The target is the chaperone-modulator protein CbpM from Pseudomonadota, possibly a single domain of it.

Target sequence: MIVLDEEEITLADLTRTCRVRTEWVMELVDEGVIEPRSHAGPQWRFSATSIVRIQKAQRLQSDLGVNVPGIALALQLLDRIDNLESRLRAASVRPELHDHDDD

Starting binder sequence: SLVEEAARELRDVLNRAAETGDPEEIEEAERWFAALGPLLFGEERRDPRERREAIREAFRRLRAASSSSSS

A model of the two together, with the target as the first chain:
């Protein structure tokens, strides 16, 4: 697992780290799968958490063959499931599924 | 295999919902994905054997709901 301290990563570093094409990342941005951060400088930058979402998107495309709109829907559903799971974890203290929801 | 079959069905449901935007198709995709998605693609920490059994049971339930429409 790669740990990134900086919280931001350039588009070039993101595509290199995840081994994906720039065009594909731009499609993910268009569909709202990931969002670039408006930080100082003219370059698009992304949160380090975008790496995790891109890795999930890669798995969905690789394992299922879904297109980018399908990936966006699947990730939205995953987000909902994680949110509900976090509420159940808070009630039952069970480490079964995923991280805390920070709403 | 059962896992591949479950993944294929999930793909078809997801693609159909994304293509149509139909609320009913999206609702079905939610049901399928809620049952299968975390097991296939989530950060599942279950034992691999337990994971496979959970996938099998979820797939059977989804199919049973389809075939048990006896009304």
């Amino acid at each position: 697992m790669i740990v990134l301290d900086e919280e931001e990563i350039t588009l070039a570093d993101l595509t290199r780290t995840c081994r994906v094409r720039t065009e594909w990342v731009m499609e993910l941005v268009d569909e709202g799968v990931i969002e670039p951060r408006s930080h100082a400088g003219p370059q698009w930058r992304f949160s380090a958490t975008s790496i995790v979402r891109i890795q999930k998107a890669q798995r969905l495309q690789s394992d299922l063959g879904v297109n980018v709109p399908g990936i966006a829907l699947a990730l939205q559903l995953l987000d909902r499931i994680d949110n509900l799971e976090s509420r159940l974890r808070a009630a039952s203290v069970r480490p079964e599924l995923h991280d805390h929801d920070d709403d | 295999s059962l896992v591949e079959e479950a993944a294929r069905e999930l793909r078809d449901v997801l693609n159909r919902a994304a293509e149509t935007g139909d609320p009913e198709e999206i609702e079905e995709a939610e049901r399928w994905f809620a049952a299968l998605g975390p097991l296939l693609f989530g950060e599942e920490r279950r034992d691999p054997r337990e994971r496979r059994e959970a996938i099998r049971e979820a797939f059977r339930r989804l199919r049973a709901a389809s075939s048990s429409s006896s009304s």

All complexes described here are computer models, and the binding outcomes drawn from them are predictions, not measurements.

The first step is S67A, in the binder's C-terminal tail. The starting design has no reliable placement on the target, so its residues have no known partners. The mutation is predicted to be neutral. The placement stays uncertain, and the starting design remains the parent sequence, on which the next mutation is made.

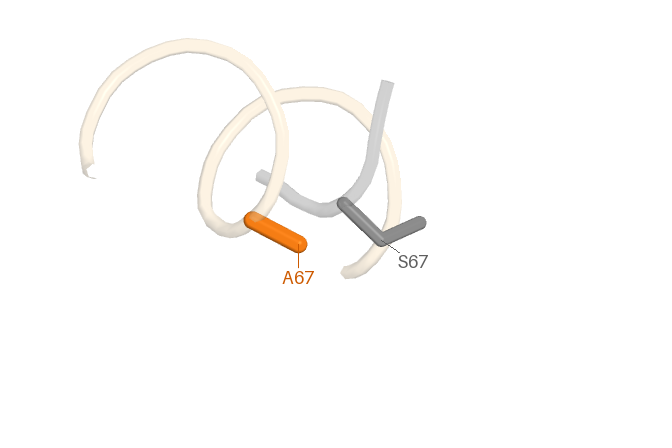
S67A, with the old binder overlaid on the new pose and no target residue near enough to draw; close-ups show old side chains in gray, new ones in orange and target residues in blue. Dashes in these pictures mark polar contacts in a single prediction; the text goes by what most predictions agree on, which may be fewer bonds.

F41W enlarges an aromatic residue, so far without defined contacts, in the loop after binder helix 2. Binding is predicted to stay about the same. W41 lies against target R59, L60 and L64 and hydrogen-bonds to D63, but these contacts bring no clear advantage, and the mutation is dropped.

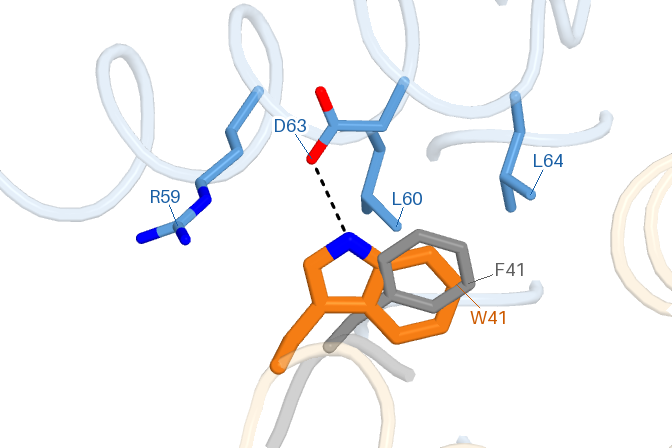
F41W beside target R59, L60, D63 and L64.

F41P puts proline in place of the same phenylalanine. This is predicted to weaken binding, and it is discarded. The binder still finds no dependable position. Proline may constrain the loop awkwardly while offering less hydrophobic surface.

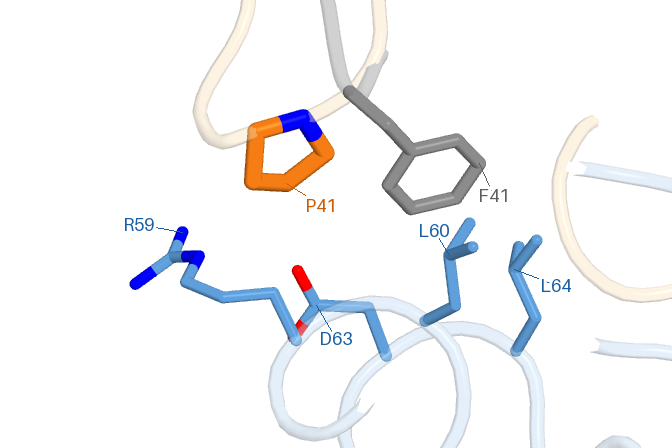
F41P with target R59, L60, D63 and L64.

A7L lengthens a side chain in binder helix 1, also without assigned partners. The predicted effect is neutral. Added hydrophobic bulk here does not settle the binder on the target, and A7 stays.

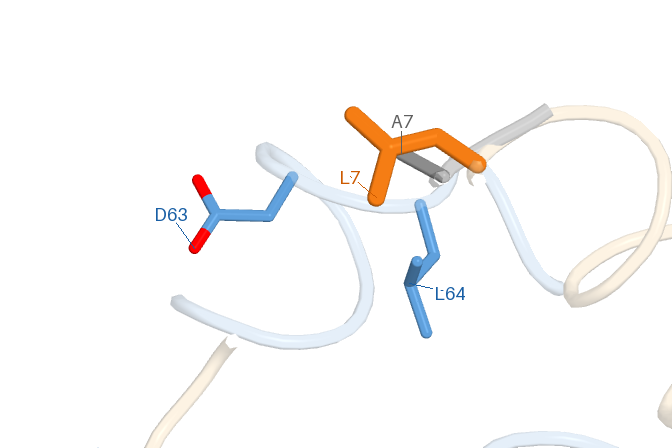
A7L near target D63 and L64.

E43T removes a negative charge from the binder loop, where E43 has no established contacts. It is predicted to make little difference. T43 forms no lasting interaction with the target, and the parent sequence is unchanged.

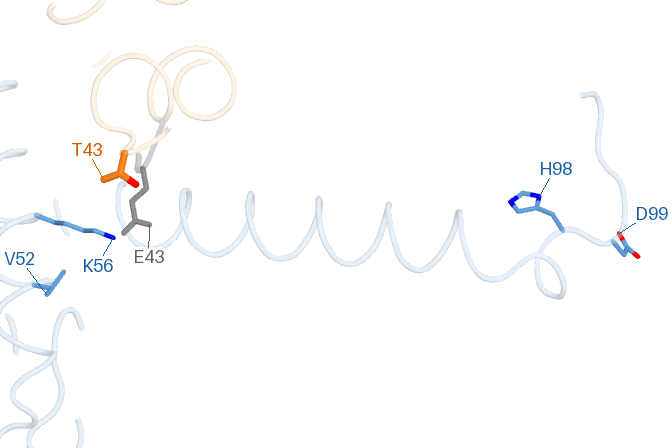
E43T with target V52, K56, H98 and D99.

L14I+A34L alters binder helices 1 and 2 together, at positions whose partners are still undefined. The pair is predicted to be beneficial and becomes the parent sequence. The binder now has a credible placement, with I14 against target V66 and G70, and L34 against target I81. Hydrophobic contact from both helices may help seat it, though this step cannot separate the two mutations.

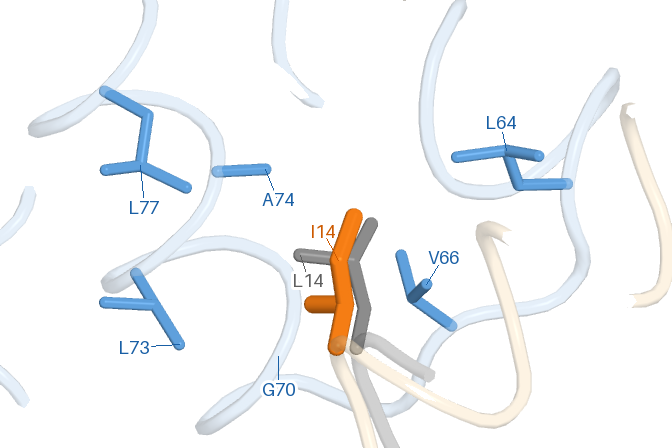
L14I among target L64, V66, G70, L73, A74 and L77.

F41L replaces a ring that, in this new complex, rests on target L60, D63 and L64. The mutation is predicted to strengthen binding and is carried forward. L41 keeps those neighbors and adds a backbone hydrogen bond to target R59. Elsewhere, binder N15 reaches target N67 and binder L40 reaches target L64. The smaller side chain probably lets the loop and its surroundings sit closer.

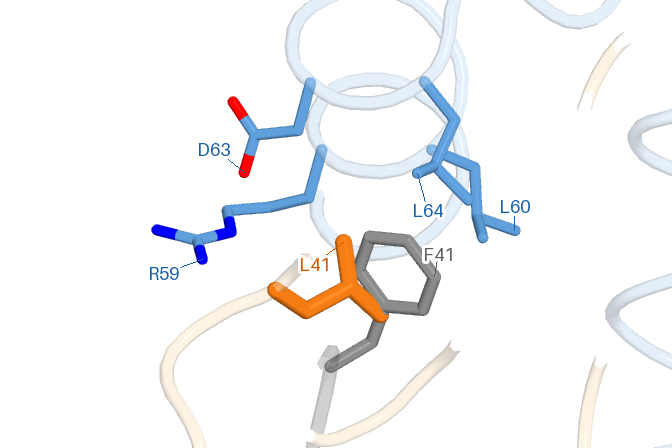
F41L against target R59, L60, D63 and L64.

R11Y+L40Y introduces two tyrosines into the binder. R11 lies along target L64, G65 and V66, and L40 also touches L64. The step is predicted to be strongly deleterious and is rejected. The binder no longer has a reliable position. Rigid rings may crowd the area around target L64, but either mutation could be responsible.

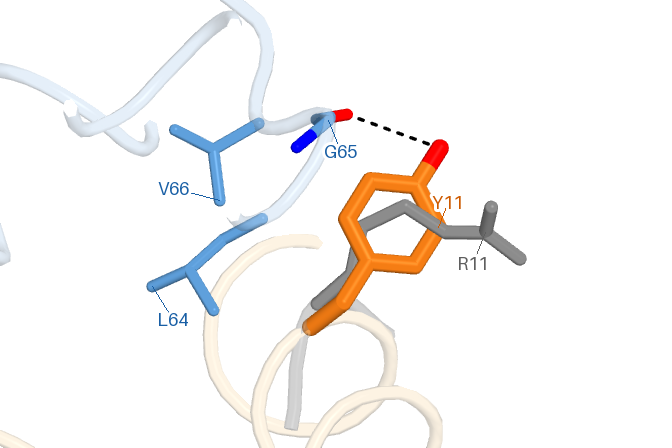
R11Y with target L64, G65 and V66.

In E30Y+L41Y, the outgoing glutamate touches target L77, while the leucine contacts L60, D63 and L64 and has its backbone bond to R59. Predicted binding is much weaker, so the parent sequence stands. Y30 touches target L77 and R80, but Y41 retains only D63 and L64, and the contacts gained by binder N15 and L40 disappear. A large ring with a polar tip may fit poorly at 41, although the lost charge at 30 could matter too.

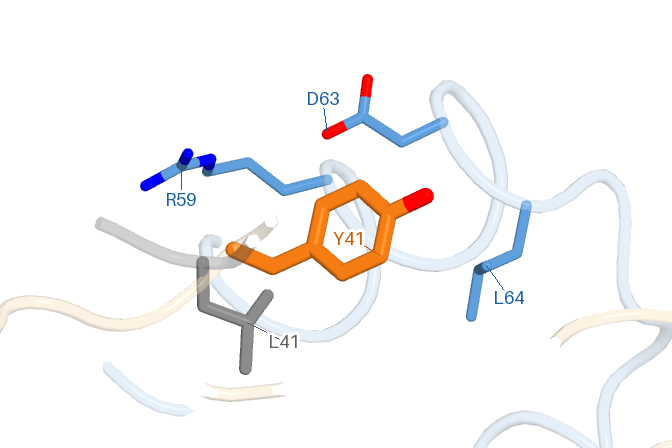
L41Y with target R59, D63 and L64, the old binder overlaid on the new pose.

L10N+L41Y combines the same replacement of binder L41 with a change to L10, another neighbor of target L64. This pair is predicted to weaken binding sharply and is not kept. The modeled placement becomes unreliable. Asparagine brings a polar amide to a hydrophobic contact, which is plausibly costly, but its effect cannot be told apart from the tyrosine's.

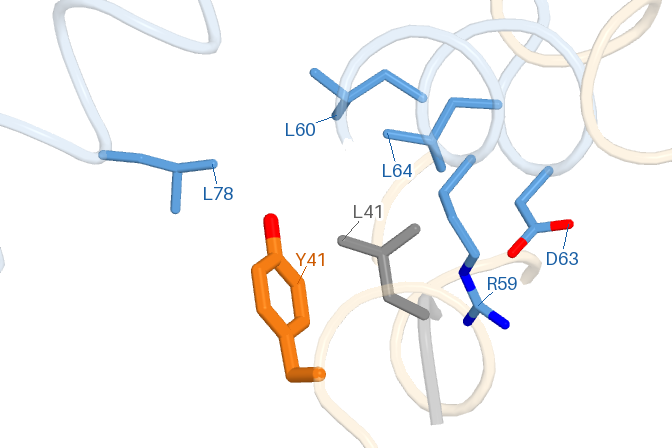
L41Y with target R59, L60, D63, L64 and L78, the variant overlaid on the earlier design's pose.

F33L trims a residue of binder helix 2 that touches target L60, A74, L77 and L78. It is predicted to be beneficial and joins the parent sequence. L33 gives up L60 but keeps the others. Binder I14 now reaches target A74 and binder I26 reaches target L73, while a hydrogen bond from binder E19 to target N67 is lost. Removing the ring seems to let both helices settle against the target's nonpolar face.

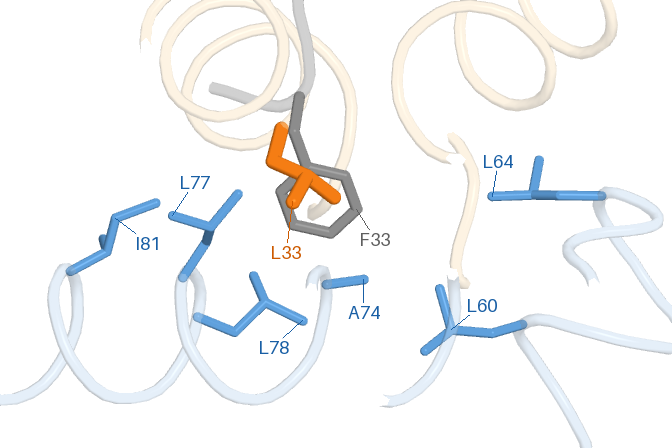
F33L among target L60, L64, A74, L77, L78 and I81.

L41F restores the original binder residue where leucine now contacts target L60 and L64. The reversal is predicted to weaken binding, so L41 stays. F41 touches the same residues, but binder N15 loses its packing with target N67, and binder L40 leaves target L64. This mirrors F41L and suggests that the ring costs contacts elsewhere in the interface.

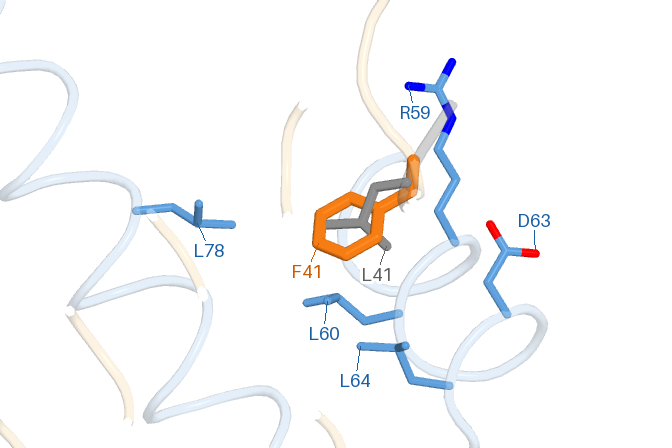
L41F beside target R59, L60, D63, L64 and L78.

A18L enlarges a residue of binder helix 1 that sits against target P69 and L73. The prediction is strongly deleterious, and alanine is retained. L18 touches only P69. Binder I14 loses target A74, and binder N15 loses both V66 and its hydrogen bond to the N67 backbone. A new backbone hydrogen bond between binder L40 and target R59 does not compensate. Leucine probably wedges helix 1 away from the surface.

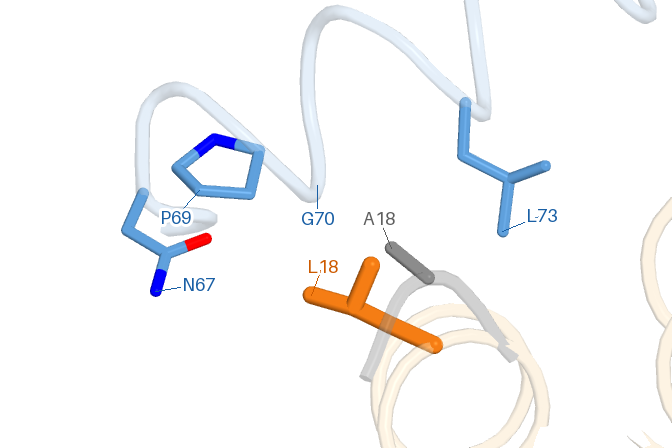
A18L with target N67, P69, G70 and L73.

L34K places a positive charge where the binder's leucine meets target I81. No appreciable change in binding is predicted, and the parent sequence keeps L34. K34 still touches I81, presumably through the nonpolar stem of its side chain.

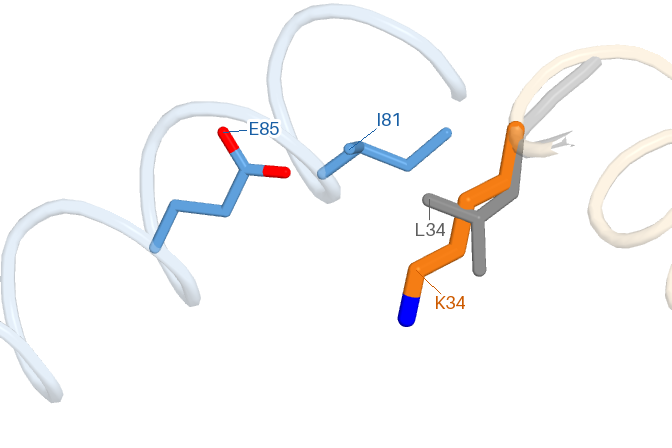
L34K near target I81 and E85.

I14L+E30R changes a side chain's branching and reverses a charge. Binder I14 contacts target V66, G70 and A74, while binder E30 touches L77 and I81 and forms a salt bridge with R80. Together the mutations are predicted to be deleterious, and neither is adopted. L14 loses G70, and R30 keeps only L77. A poorer fit at 14 and a positive charge near target R80 are both plausible causes.

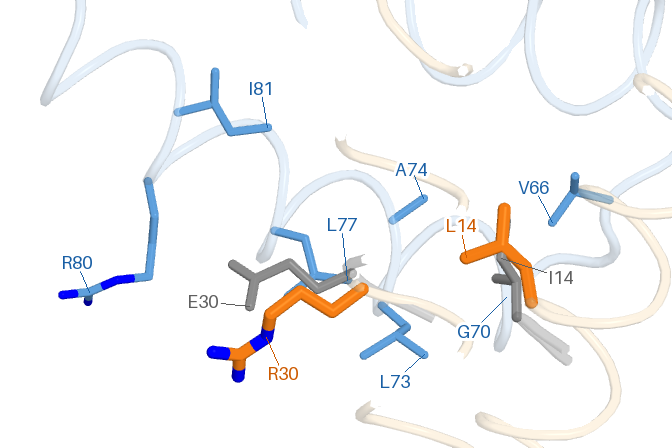
I14L+E30R with target V66, G70, L73, A74, L77, R80 and I81.

A54L changes a residue in binder helix 3 that has no persistent contact with the target. It is predicted to be neutral and is left out. L54 does not engage the target either, probably because it lies too far from the interface.

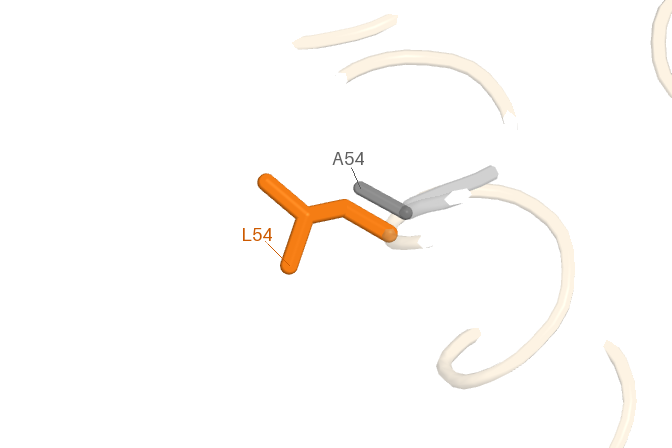
A54L, with no target residue close enough to appear.

R45Y replaces a binder loop arginine that likewise lacks a regular partner on the target. Predicted binding is essentially unchanged. The tyrosine picks up no stable contact, and R45 remains.

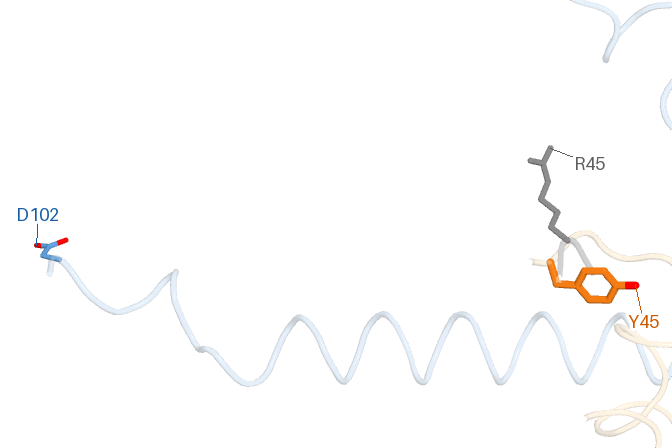
R45Y with target D102.

L34E puts a negative charge at the binder's contact with target I81. This mutation is predicted to be neutral and is not carried forward. E34 still touches I81, despite lying near the like charge of target E85. Since leucine, lysine and glutamate fare alike, this is probably a partly exposed site with little preference for charge.

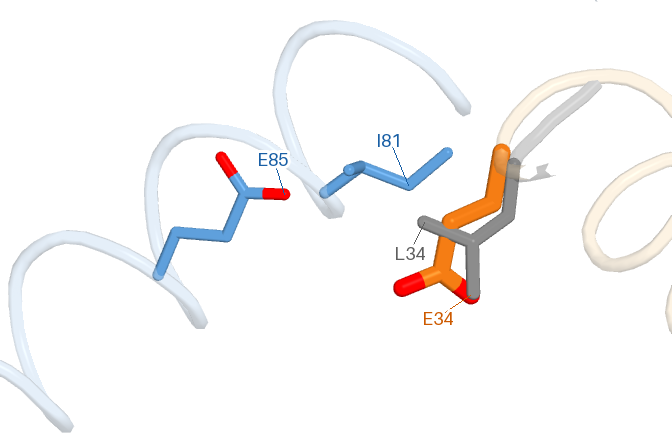
L34E near target I81 and E85.

The best design overall is the starting binder with L14I+F33L+A34L+F41L. It is predicted to bind far more strongly than the start, and its modeled interface is well defined.

Final binder sequence: SLVEEAARELRDVINRAAETGDPEEIEEAERWLLALGPLLLGEERRDPRERREAIREAFRRLRAASSSSSS

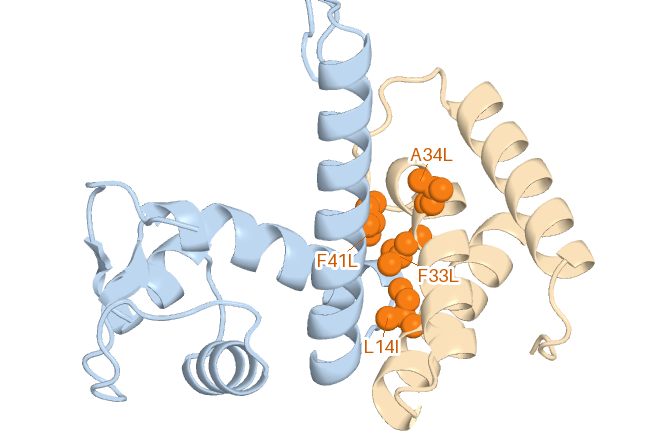
The final complex, with the target in pale blue, the binder in pale orange and the side chains that differ from the start as orange spheres.

Against CbpM, the predictions favor closely fitting aliphatic side chains over a largely hydrophobic surface. Leucine is preferred to phenylalanine at binder position 33, facing target A74, L77 and L78, and at 41, facing target L60 and L64. Binder I14 covers target V66, G70 and A74, though it is only varied alongside other mutations. Position 18 appears to need a small residue such as alanine against target P69 and L73.

Around this core, the favored design surrounds target L64 with binder L10, R11 and L40, and sets binder I26 on target L73. Its polar links are binder N15 to the target's N67 backbone and binder E30 to target R80, though neither residue is tested alone. Position 34 accepts leucine or a long side chain of either charge against target I81, and the mutations tried at 7, 43, 45, 54 and 67 offer no predicted gain.

The predictions argue against bulk at binder position 18, phenylalanine at 33, and phenylalanine or proline at 41. With less certainty, because the evidence comes from paired mutations, they also disfavor tyrosines or a polar residue at 10 around target L64, and giving up the acidic side chain opposite target R80.